# Reading a nanobody interface on a RelE toxin, one design at a time

The target is the addiction module toxin RelE from Candidatus Woykebacteria: MKIFVDSRIESFLDKLTSVEKARLRRYRKLLEEYGLFLPEPYLKKLGKDLWELRPGNVRILFTGKKDKIIFAHAFY

The binder is a nanobody, numbered sequentially along its chain, and its starting sequence is: QVKLEESGGGLVQAGGSLRLSCAASGSISSIIAIGWFRQAPGKEREFVADIGSFIPKIYYADSVKGRFTIYRDNYKNTVYLQMNSLKPEDTAVYYCNAEDVARNKQYWGQGTQVTVSS

Here is the predicted structure of the unmutated complex.
């Protein structure tokens, strides 16, 4: 699946530490390869069409349709 | 609680080899990945390599690909970093790191010094 990043969260992601960025990179690669079949504990379903990726202490809310994943919100 | 104990650091000539070990103990069933970071004086701690526990995918930093190999011994709950063709630029304190998703925590070892002389 392809991952798209909402421009509003790009500055948050750019400010992550090198450790946090490395974790996010690993989780993104797994999500691209396995999509929504990626099991817990990598993904947490929060509701209809809403998921949470949990790389370390960073939280990324995302939605998925067809072959696309959109990172919509990011926070600690 | 999870405890990480590193070993295998030391002084080596450029071109030489070392093998680092990270022994994990305690409540390790929720550890999703174990890996290595390193920190040289005056620099940020940087990623070296990790190996997934649940999905055993391996990732390397570009600067170490082809020279370093990470692998796991499941019987000993130990992750190894084989470091070959060492360069002075590899000089750093190497830290083992484990990510515990269920507890929303990460664990760090005390670090082991690797010094590569020219």
């Amino acid at each position: 699946m392809k991952i798209f990043v909402d421009s509003r969260i790009e500055s948050f992601l750019d400010k992550l530490t090198s450790v946090e960025k490395a974790r996010l990179r690993r989780y993104r690669k797994l999500l691209e390869e396995y999509g929504l079949f990626l099991p817990e504990p990598y993904l947490k379903k929060l509701g209809k069409d809403l998921w949470e990726l949990r790389p370390g202490n960073v939280r990324i809310l995302f939605t998925g349709k067809k072959d696309k994943i959109i990172f919509a919100h990011a926070f600690y | 609680q999870v405890k990480l104990e590193e070993s295998g650091g030391g002084l080596v000539q450029a071109g030489g080899s070392l093998r680092l070990s990270c022994a994990a103990s305690g409540s390790i069933s929720s550890i999703i990945a174990i890996g290595w970071f390193r920190q040289a004086p005056g620099k940020e701690r940087e990623f070296v390599a990790d190996i997934g526990s649940f999905i055993p995918k391996i990732y390397y930093a570009d600067s170490v690909k082809g020279r370093f190999t990470i692998y796991r011994d499941n019987y000993k709950n130990t992750v190894y970093l084989q470091m070959n063709s060492l360069k002075p630029e590899d000089t750093a304190v190497y830290y083992c790191n484990a990510e515990d998703v269920a507890r929303n925590k990460q664990y760090w070892g005390q670090g082991t010094q690797v010094t590569v002389s020219s």

Every structure and outcome below is computed by a prediction model; none has been tested in the laboratory.

## 1. D50→E + Y59→F

Both residues sit in the binder's CDR2. What happens when D50 gains a carbon and Y59 loses its hydroxyl?

The pair is predicted to be tolerated, with no real gain or loss, so the working design stays as it was. D50 packs on the target's R26 and forms a salt bridge with it; E50 keeps both contacts and adds a salt bridge to the target's R23. Y59 packs on the target's R26 and K29, and F59 does the same while also touching L30. The likely reason is conservation: the acid is still an acid, and the ring is still a ring.

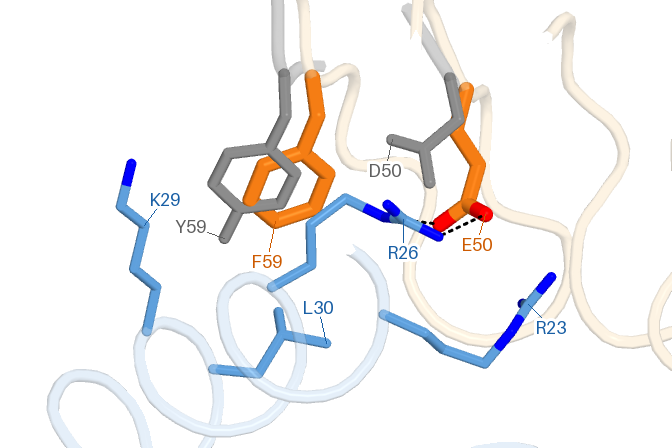
D50→E and Y59→F near the target's R23, R26, K29 and L30, with the old side chains in gray, the new ones in orange and the target in blue. Dashes in these pictures mark polar contacts in a single prediction; the description keeps to bonds found in a majority of the models.

## 2. Y59→Q + E99→G

How does the working design respond when CDR2 loses the ring of Y59 and CDR3 loses the whole side chain of E99?

This design underperforms in silico by a wide margin and is dropped. Y59 packs on the target's R26 and K29. E99 does more: it packs on the target's R23 and Y27, forms salt bridges with R23 and R26, and hydrogen-bonds to Y27 and to the backbone of G56. The model finds no reliable placement for the variant, so its new contacts can't be read. Glycine has no side chain to carry a charge, which probably matters beside two arginines, though the Y59 mutation may share the blame.

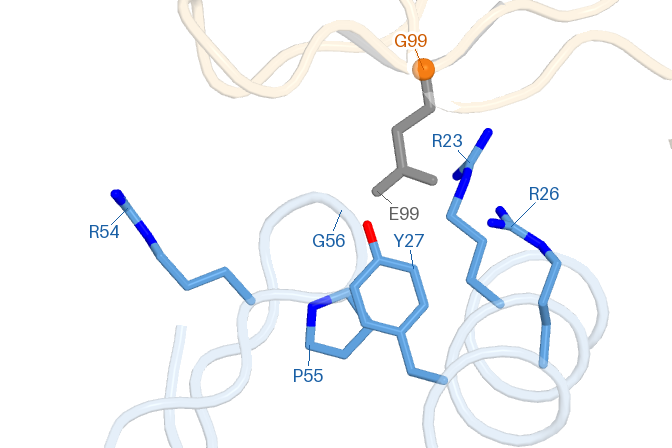
E99→G laid onto the earlier design's pose, near the target's R23, R26, Y27, R54, P55 and G56.

## 3. D50→W + N97→Y

Here D50 in CDR2 and N97 in CDR3 both become large aromatics. What does that do?

A large predicted loss follows, and neither mutation is kept. In the working design, D50 holds the target's R26 through a salt bridge and packing, while N97 hydrogen-bonds to the target's R23. With W50 and Y97 the model offers no trustworthy pose. One plausible cause is that tryptophan, however large, cannot replace the negative charge of D50. The two mutations were made together, so their shares can't be separated.

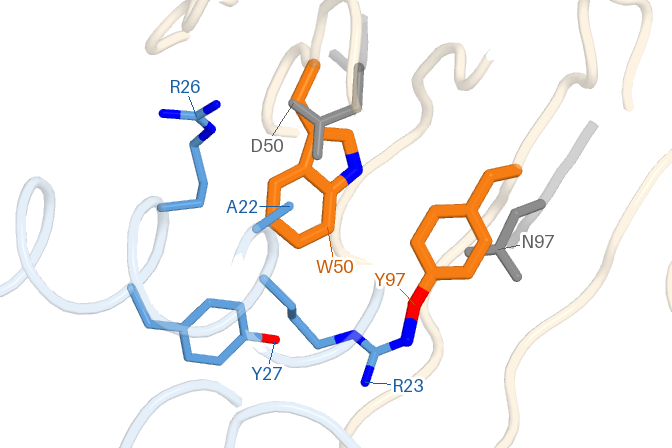
D50→W and N97→Y near the target's A22, R23, R26 and Y27.

## 4. I32→Y + I55→L

I32 is in CDR1 and I55 in CDR2, and both are greasy. What if one becomes tyrosine and the other leucine?

Predicted binding comes out about level, and the working design is unchanged. The contacts are not level, because the binder shifts on the target. I32 packs on the target's P41 and Y42, whereas Y32 packs on R26 and L30. I55 touches the target's Y34, P39 and Y42, whereas L55 touches E33 and Y34. Elsewhere, D50 gains a salt bridge to the target's R25, while F54 loses P41 and K57 loses L30. Gains and losses may simply offset each other.

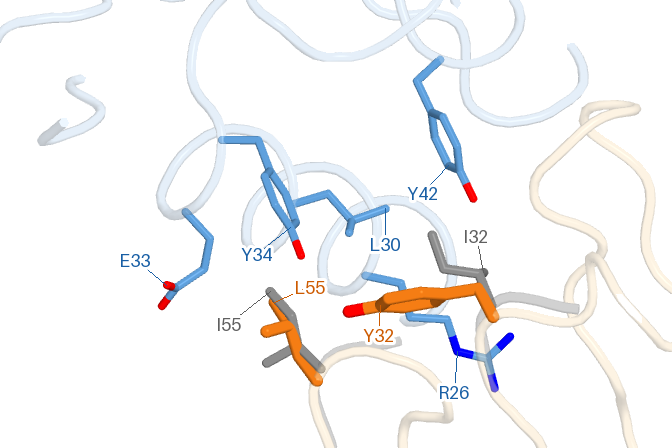
I32→Y and I55→L, with the old binder laid onto the new pose, near the target's R26, L30, E33, Y34 and Y42.

## 5. D50→G + F54→R

Within CDR2, D50 gives up its side chain and F54 becomes arginine. Where does this leave the design?

It is predicted to be strongly damaging, and the working design stands. D50 supplies the salt bridge to the target's R26, and F54 packs on the target's P41. No dependable pose emerges for the variant, so what G50 and R54 do instead is unknown. Charge offers a reasonable explanation: the pair removes a negative charge and adds a positive one against a target face rich in arginine and lysine.

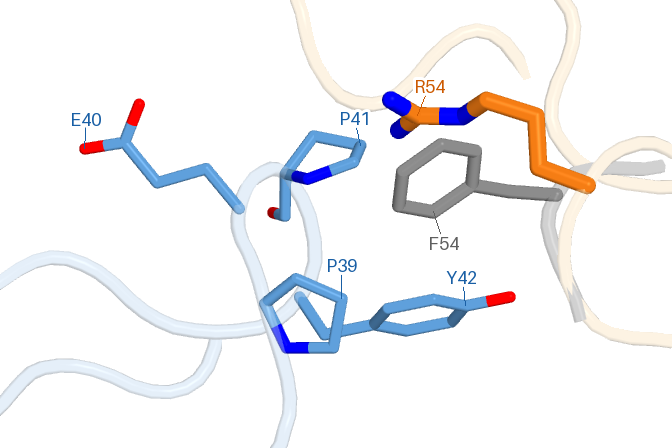
F54→R laid onto the earlier design's pose, near the target's P39, E40, P41 and Y42.

## 6. I32→V + E99→S

What follows from trimming I32 in CDR1 by one carbon and replacing the acid E99 in CDR3 with serine?

In silico, this design falls far behind the working design and is set aside. I32 packs on the target's P41 and Y42; E99 bridges to the target's R23 and R26 and hydrogen-bonds to Y27 and the backbone of G56. The variant has no pose firm enough to interpret. Serine is polar but uncharged, so losing the salt bridges is the likelier problem, although the smaller V32 can't be cleared.

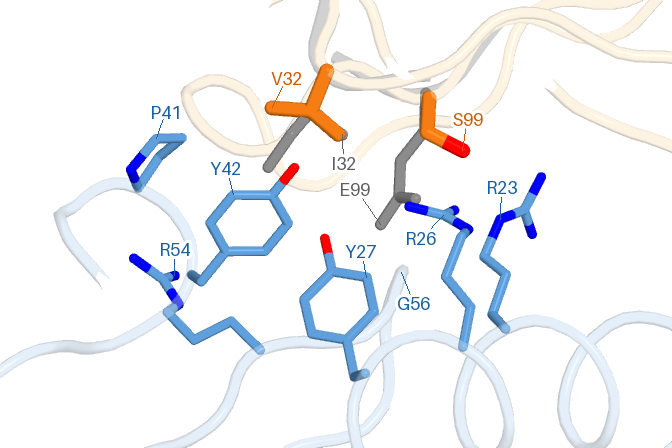
I32→V and E99→S laid onto the earlier design's pose, near the target's R23, R26, Y27, P41, Y42, R54 and G56.

## 7. I32→E + N97→R

Now both mutations introduce charge: a negative one in CDR1 and a positive one in CDR3. With what effect?

The pair is predicted to weaken binding, a plain loss, and is not carried forward. I32 had packed on the target's P41 and Y42, but E32 makes only slight contact with R26 and Y42. N97 had hydrogen-bonded to the target's R23, but R97 now lies close to that arginine. N104 picks up the target's G56 as E99 loses its hydrogen bond to that residue's backbone. Repulsion between R97 and R23 probably contributes, but nothing here isolates it from the change at I32.

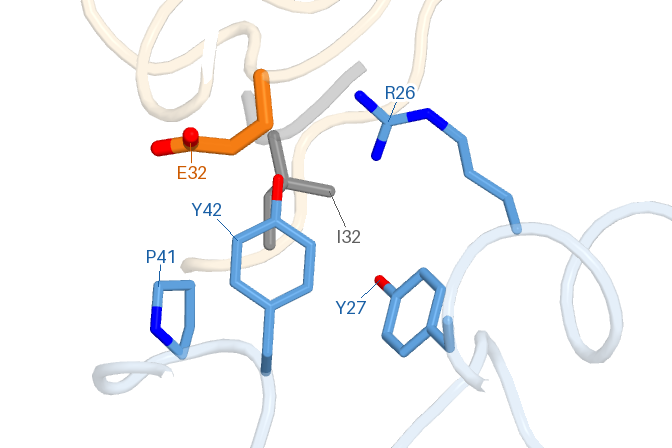
I32→E near the target's R26, Y27, P41 and Y42.

## 8. D50→T + Y59→L

Does CDR2 still work with threonine in place of D50 and leucine in place of Y59?

The prediction is a plain loss, and the working design remains in place. D50's salt bridge to the target's R26 and Y59's packing on R26 and K29 are the contacts at stake. The model cannot place the variant with confidence, so their replacements are unseen. Threonine is close to aspartate in size but carries no charge, which suggests that charge matters more than shape at D50. Y59→L could also have contributed.

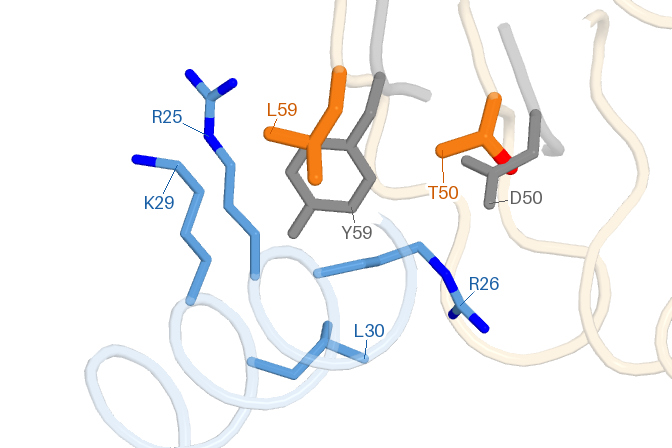
D50→T and Y59→L near the target's R25, R26, K29 and L30.

## 9. Y59→G + Q106→F

What if Y59 in CDR2 shrinks to glycine while Q106 in CDR3 becomes a phenylalanine?

A steep predicted drop results, and both mutations are discarded. Y59 packs on the target's R26 and K29, while Q106 hydrogen-bonds to the target's R23 and packs on it. The variant's pose is too uncertain to show what G59 or F106 touches. Glycine leaves nothing at Y59 to cover the target's side chains, a likely part of the cost; the part played by F106 stays open.

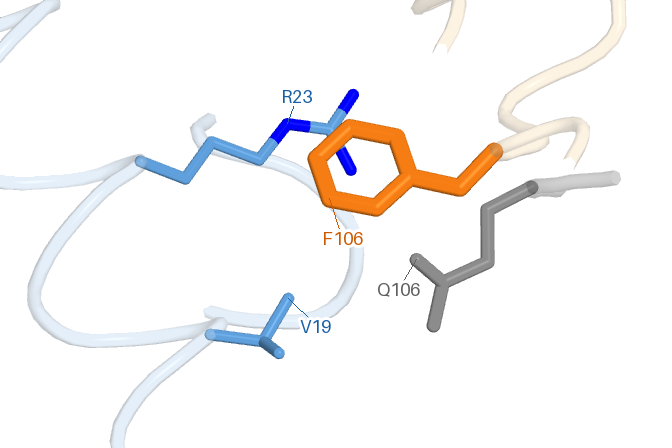
Q106→F near the target's V19 and R23.

## 10. F54→W + E99→D

F54 in CDR2 takes a larger aromatic ring, and E99 in CDR3 a shorter acid. How does the design fare?

It outperforms the working design in silico, a plain gain, so both mutations are carried forward. The binder shifts on the target. F54 had packed on P41, while W54 packs on L30 and Y42. D99 keeps the salt bridges to the target's R23 and R26 but gives up E99's hydrogen bonds to Y27 and the backbone of G56. I32 moves from the target's P41 and Y42 to R26 and L30. A wider ring and a retained charge may suit the new pose, but the credit belongs to the pair.

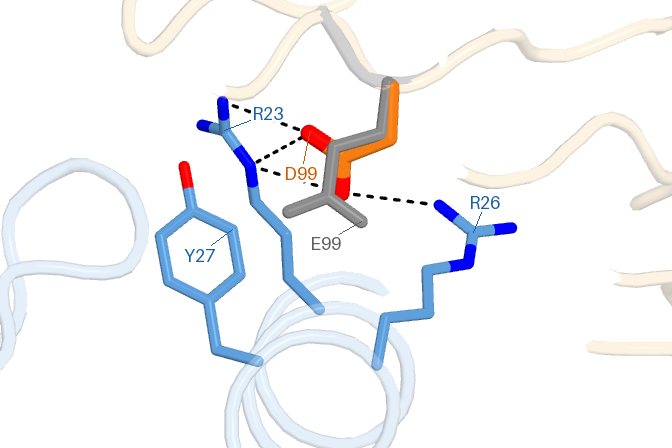
E99→D, with the old binder laid onto the new pose, near the target's R23, R26 and Y27.

## 11. V101→F + A102→G

Two neighbors in CDR3 change in the updated working design. What do a bulkier V101 and a bare A102 bring?

They bring a large predicted loss, and neither is kept. V101 packs on the target's Y27 and Y42; F101 keeps only Y42. A102 barely met P41 and Y42, and G102 has no steady contact. N104 also loses its hydrogen bond to the target's Y27, although K57 gains a salt bridge to E33. Phenylalanine may be too bulky to sit between the two tyrosines, but these modest changes don't fully explain so large a drop.

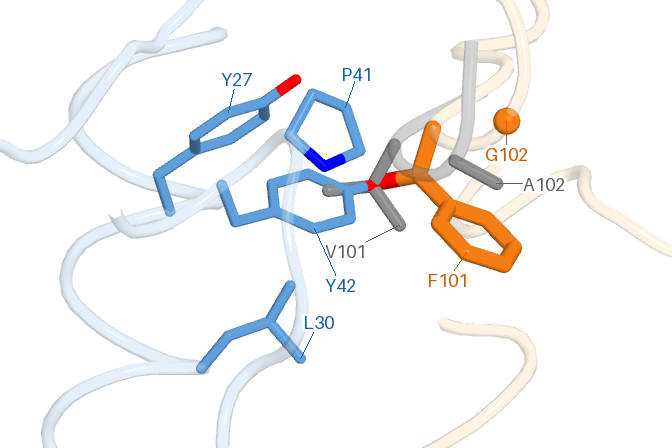
V101→F and A102→G near the target's Y27, L30, P41 and Y42.

## 12. V101→I + Q106→L

What if V101 grows by just one carbon, and Q106 trades its amide for a greasy side chain?

The pair is predicted to be advantageous, a plain gain, and joins the working design. I101 packs on the target's Y27 and Y42, just as V101 did. L106 packs on the target's R23, as Q106 did, and Q106 no longer had a hydrogen bond there to lose. The contact pattern therefore barely explains the gain. Perhaps apolar side chains pay less to be buried than an amide without a partner, but the two mutations were never separated.

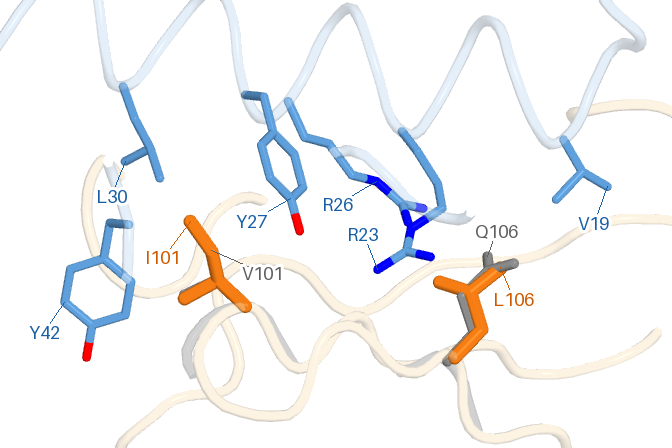
V101→I and Q106→L near the target's V19, R23, R26, Y27, L30 and Y42.

## 13. I32→V + D50→L

How does the working design take a smaller I32 in CDR1 and an uncharged D50 in CDR2?

Predicted binding weakens greatly, and the design is rejected. I32 now packs on the target's R26, Y27 and L30, while D50 forms salt bridges with R25 and R26. No reliable pose is available for V32 and L50. Leucine cannot answer two arginines with a charge, which is probably the heavier loss, though I32→V remains a possible contributor.

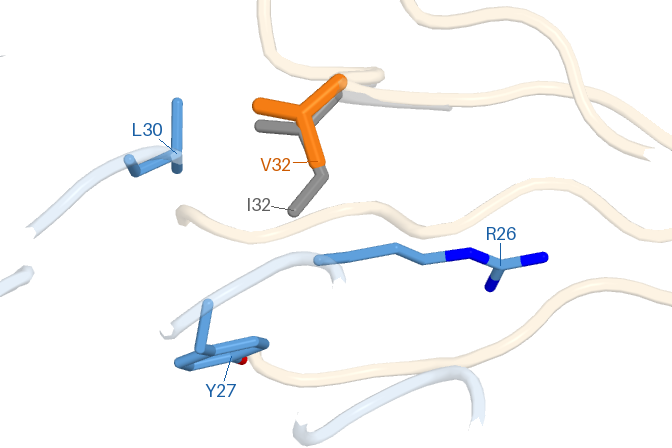
I32→V laid onto the earlier design's pose, near the target's R26, Y27 and L30.

## 14. W54→F + I55→V

Two CDR2 side chains get smaller while staying greasy. What changes?

Almost nothing in the prediction: the pair is tolerated, and the working design keeps W54 and I55. W54 packs on the target's L30 and Y42; F54 retains only L30. I55 packs on the target's K29, L30, E33 and Y34; V55 loses just L30. Enough apolar surface probably remains to cover this patch.

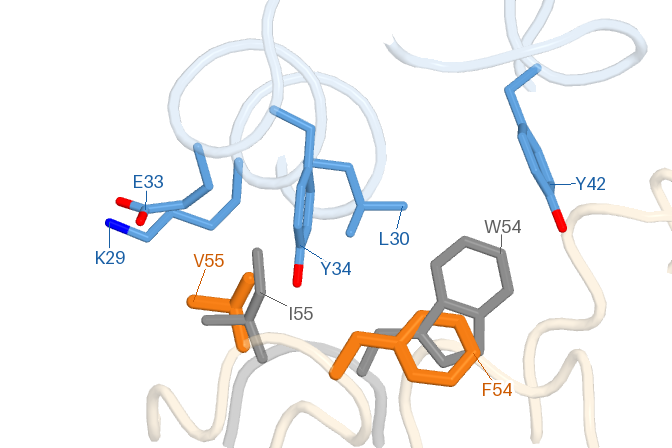
W54→F and I55→V near the target's K29, L30, E33, Y34 and Y42.

## 15. I32→L + Y59→M

Leucine replaces its isomer at I32 in CDR1, and methionine replaces the ring of Y59 in CDR2. What is the result?

The result is another large predicted loss, and the working design is untouched. L32 keeps the target's R26 and L30 but drops Y27. M59 still packs on the target's R25, as Y59 did. K57 now lies close to the target's K29, a pairing of like charges that may hurt. Even so, the visible changes look small beside the size of the loss.

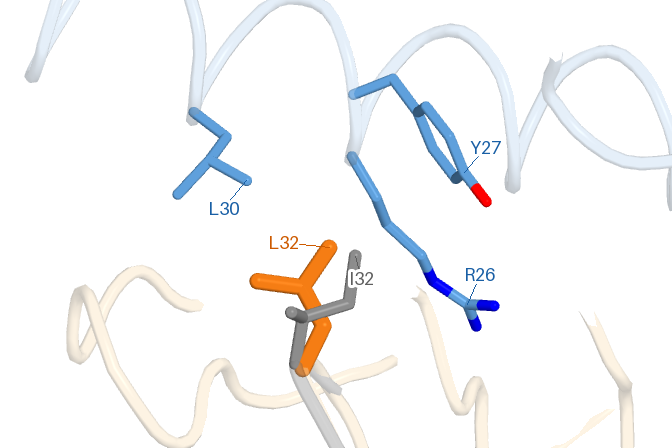
I32→L near the target's R26, Y27 and L30.

## 16. A102→T + L106→W

In CDR3, A102 gains a polar branch and L106 becomes the largest side chain of all. What does the model make of it?

It predicts severe damage, so the working design is retained. L106 packs on the target's R23 alone, while W106 reaches V19, E20, R23 and G56. T102 has no steady contact. The binder shifts, and I32 trades the target's R26 and L30 for Y42. The bulk of W106 may force that shift, a reminder that more contacts at one position need not mean a better interface.

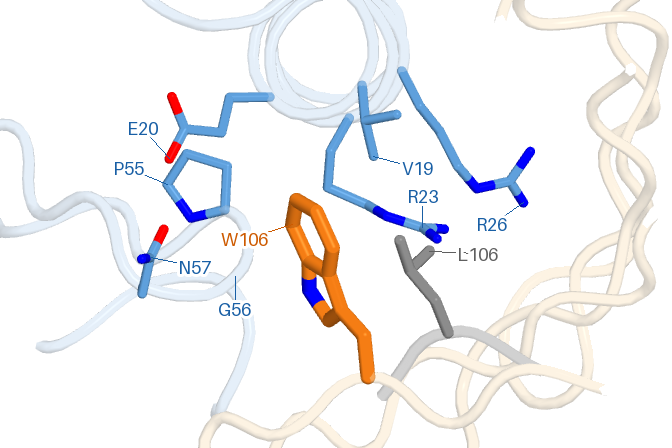
L106→W near the target's V19, E20, R23, R26, P55, G56 and N57.

## The final design

The best design carries F54→W, E99→D, V101→I and Q106→L. It is predicted to improve greatly on the start, with moderate confidence in its interface: QVKLEESGGGLVQAGGSLRLSCAASGSISSIIAIGWFRQAPGKEREFVADIGSWIPKIYYADSVKGRFTIYRDNYKNTVYLQMNSLKPEDTAVYYCNADDIARNKLYWGQGTQVTVSS

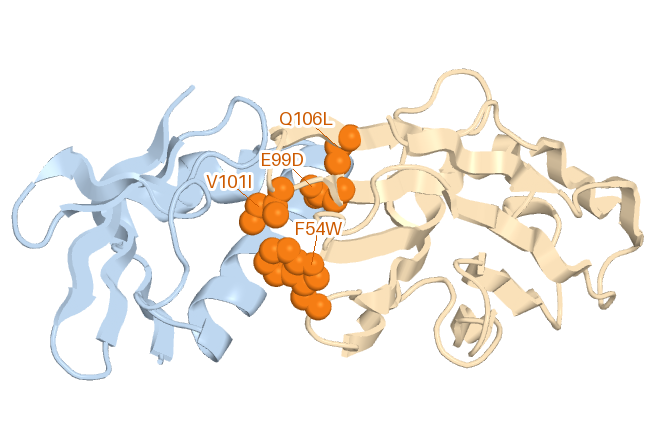
The whole final complex, with the target in pale blue, the binder in pale orange and the side chains that differ from the start as orange spheres.

## What this target wants from a binder

The target offers a positively charged helical face, with R23, R25 and R26 at its center and greasy or aromatic patches around L30, Y27 and Y42. The predictions favor acids facing the arginines. At position 50, aspartate and glutamate hold up, while every uncharged replacement appears in a losing pair. At 99, aspartate is part of a gain, while glycine and serine appear in large losses.

Around the acids, the predictions favor apolar and aromatic cover. Position 54 suits tryptophan or phenylalanine, and 55 accepts isoleucine, leucine or valine. Position 59 seems to want an aromatic ring: phenylalanine is tolerated, while glutamine, glycine, leucine and methionine all sit in losing pairs. Position 32 is best left as isoleucine; tyrosine is tolerated, but valine, leucine and glutamate all accompany losses.

In CDR3, medium-sized apolar side chains look best: isoleucine at 101 and leucine at 106, where phenylalanine and, at 106, tryptophan coincide with large losses. N97 and N104 supply hydrogen bonds in the final model; replacing N97 accompanies losses, and N104 was never varied.

What to avoid is added positive charge facing the arginines, loss of either acid, and oversized rings in CDR3. Because every design changed two residues at once, these remain leanings for each position, not proven rules.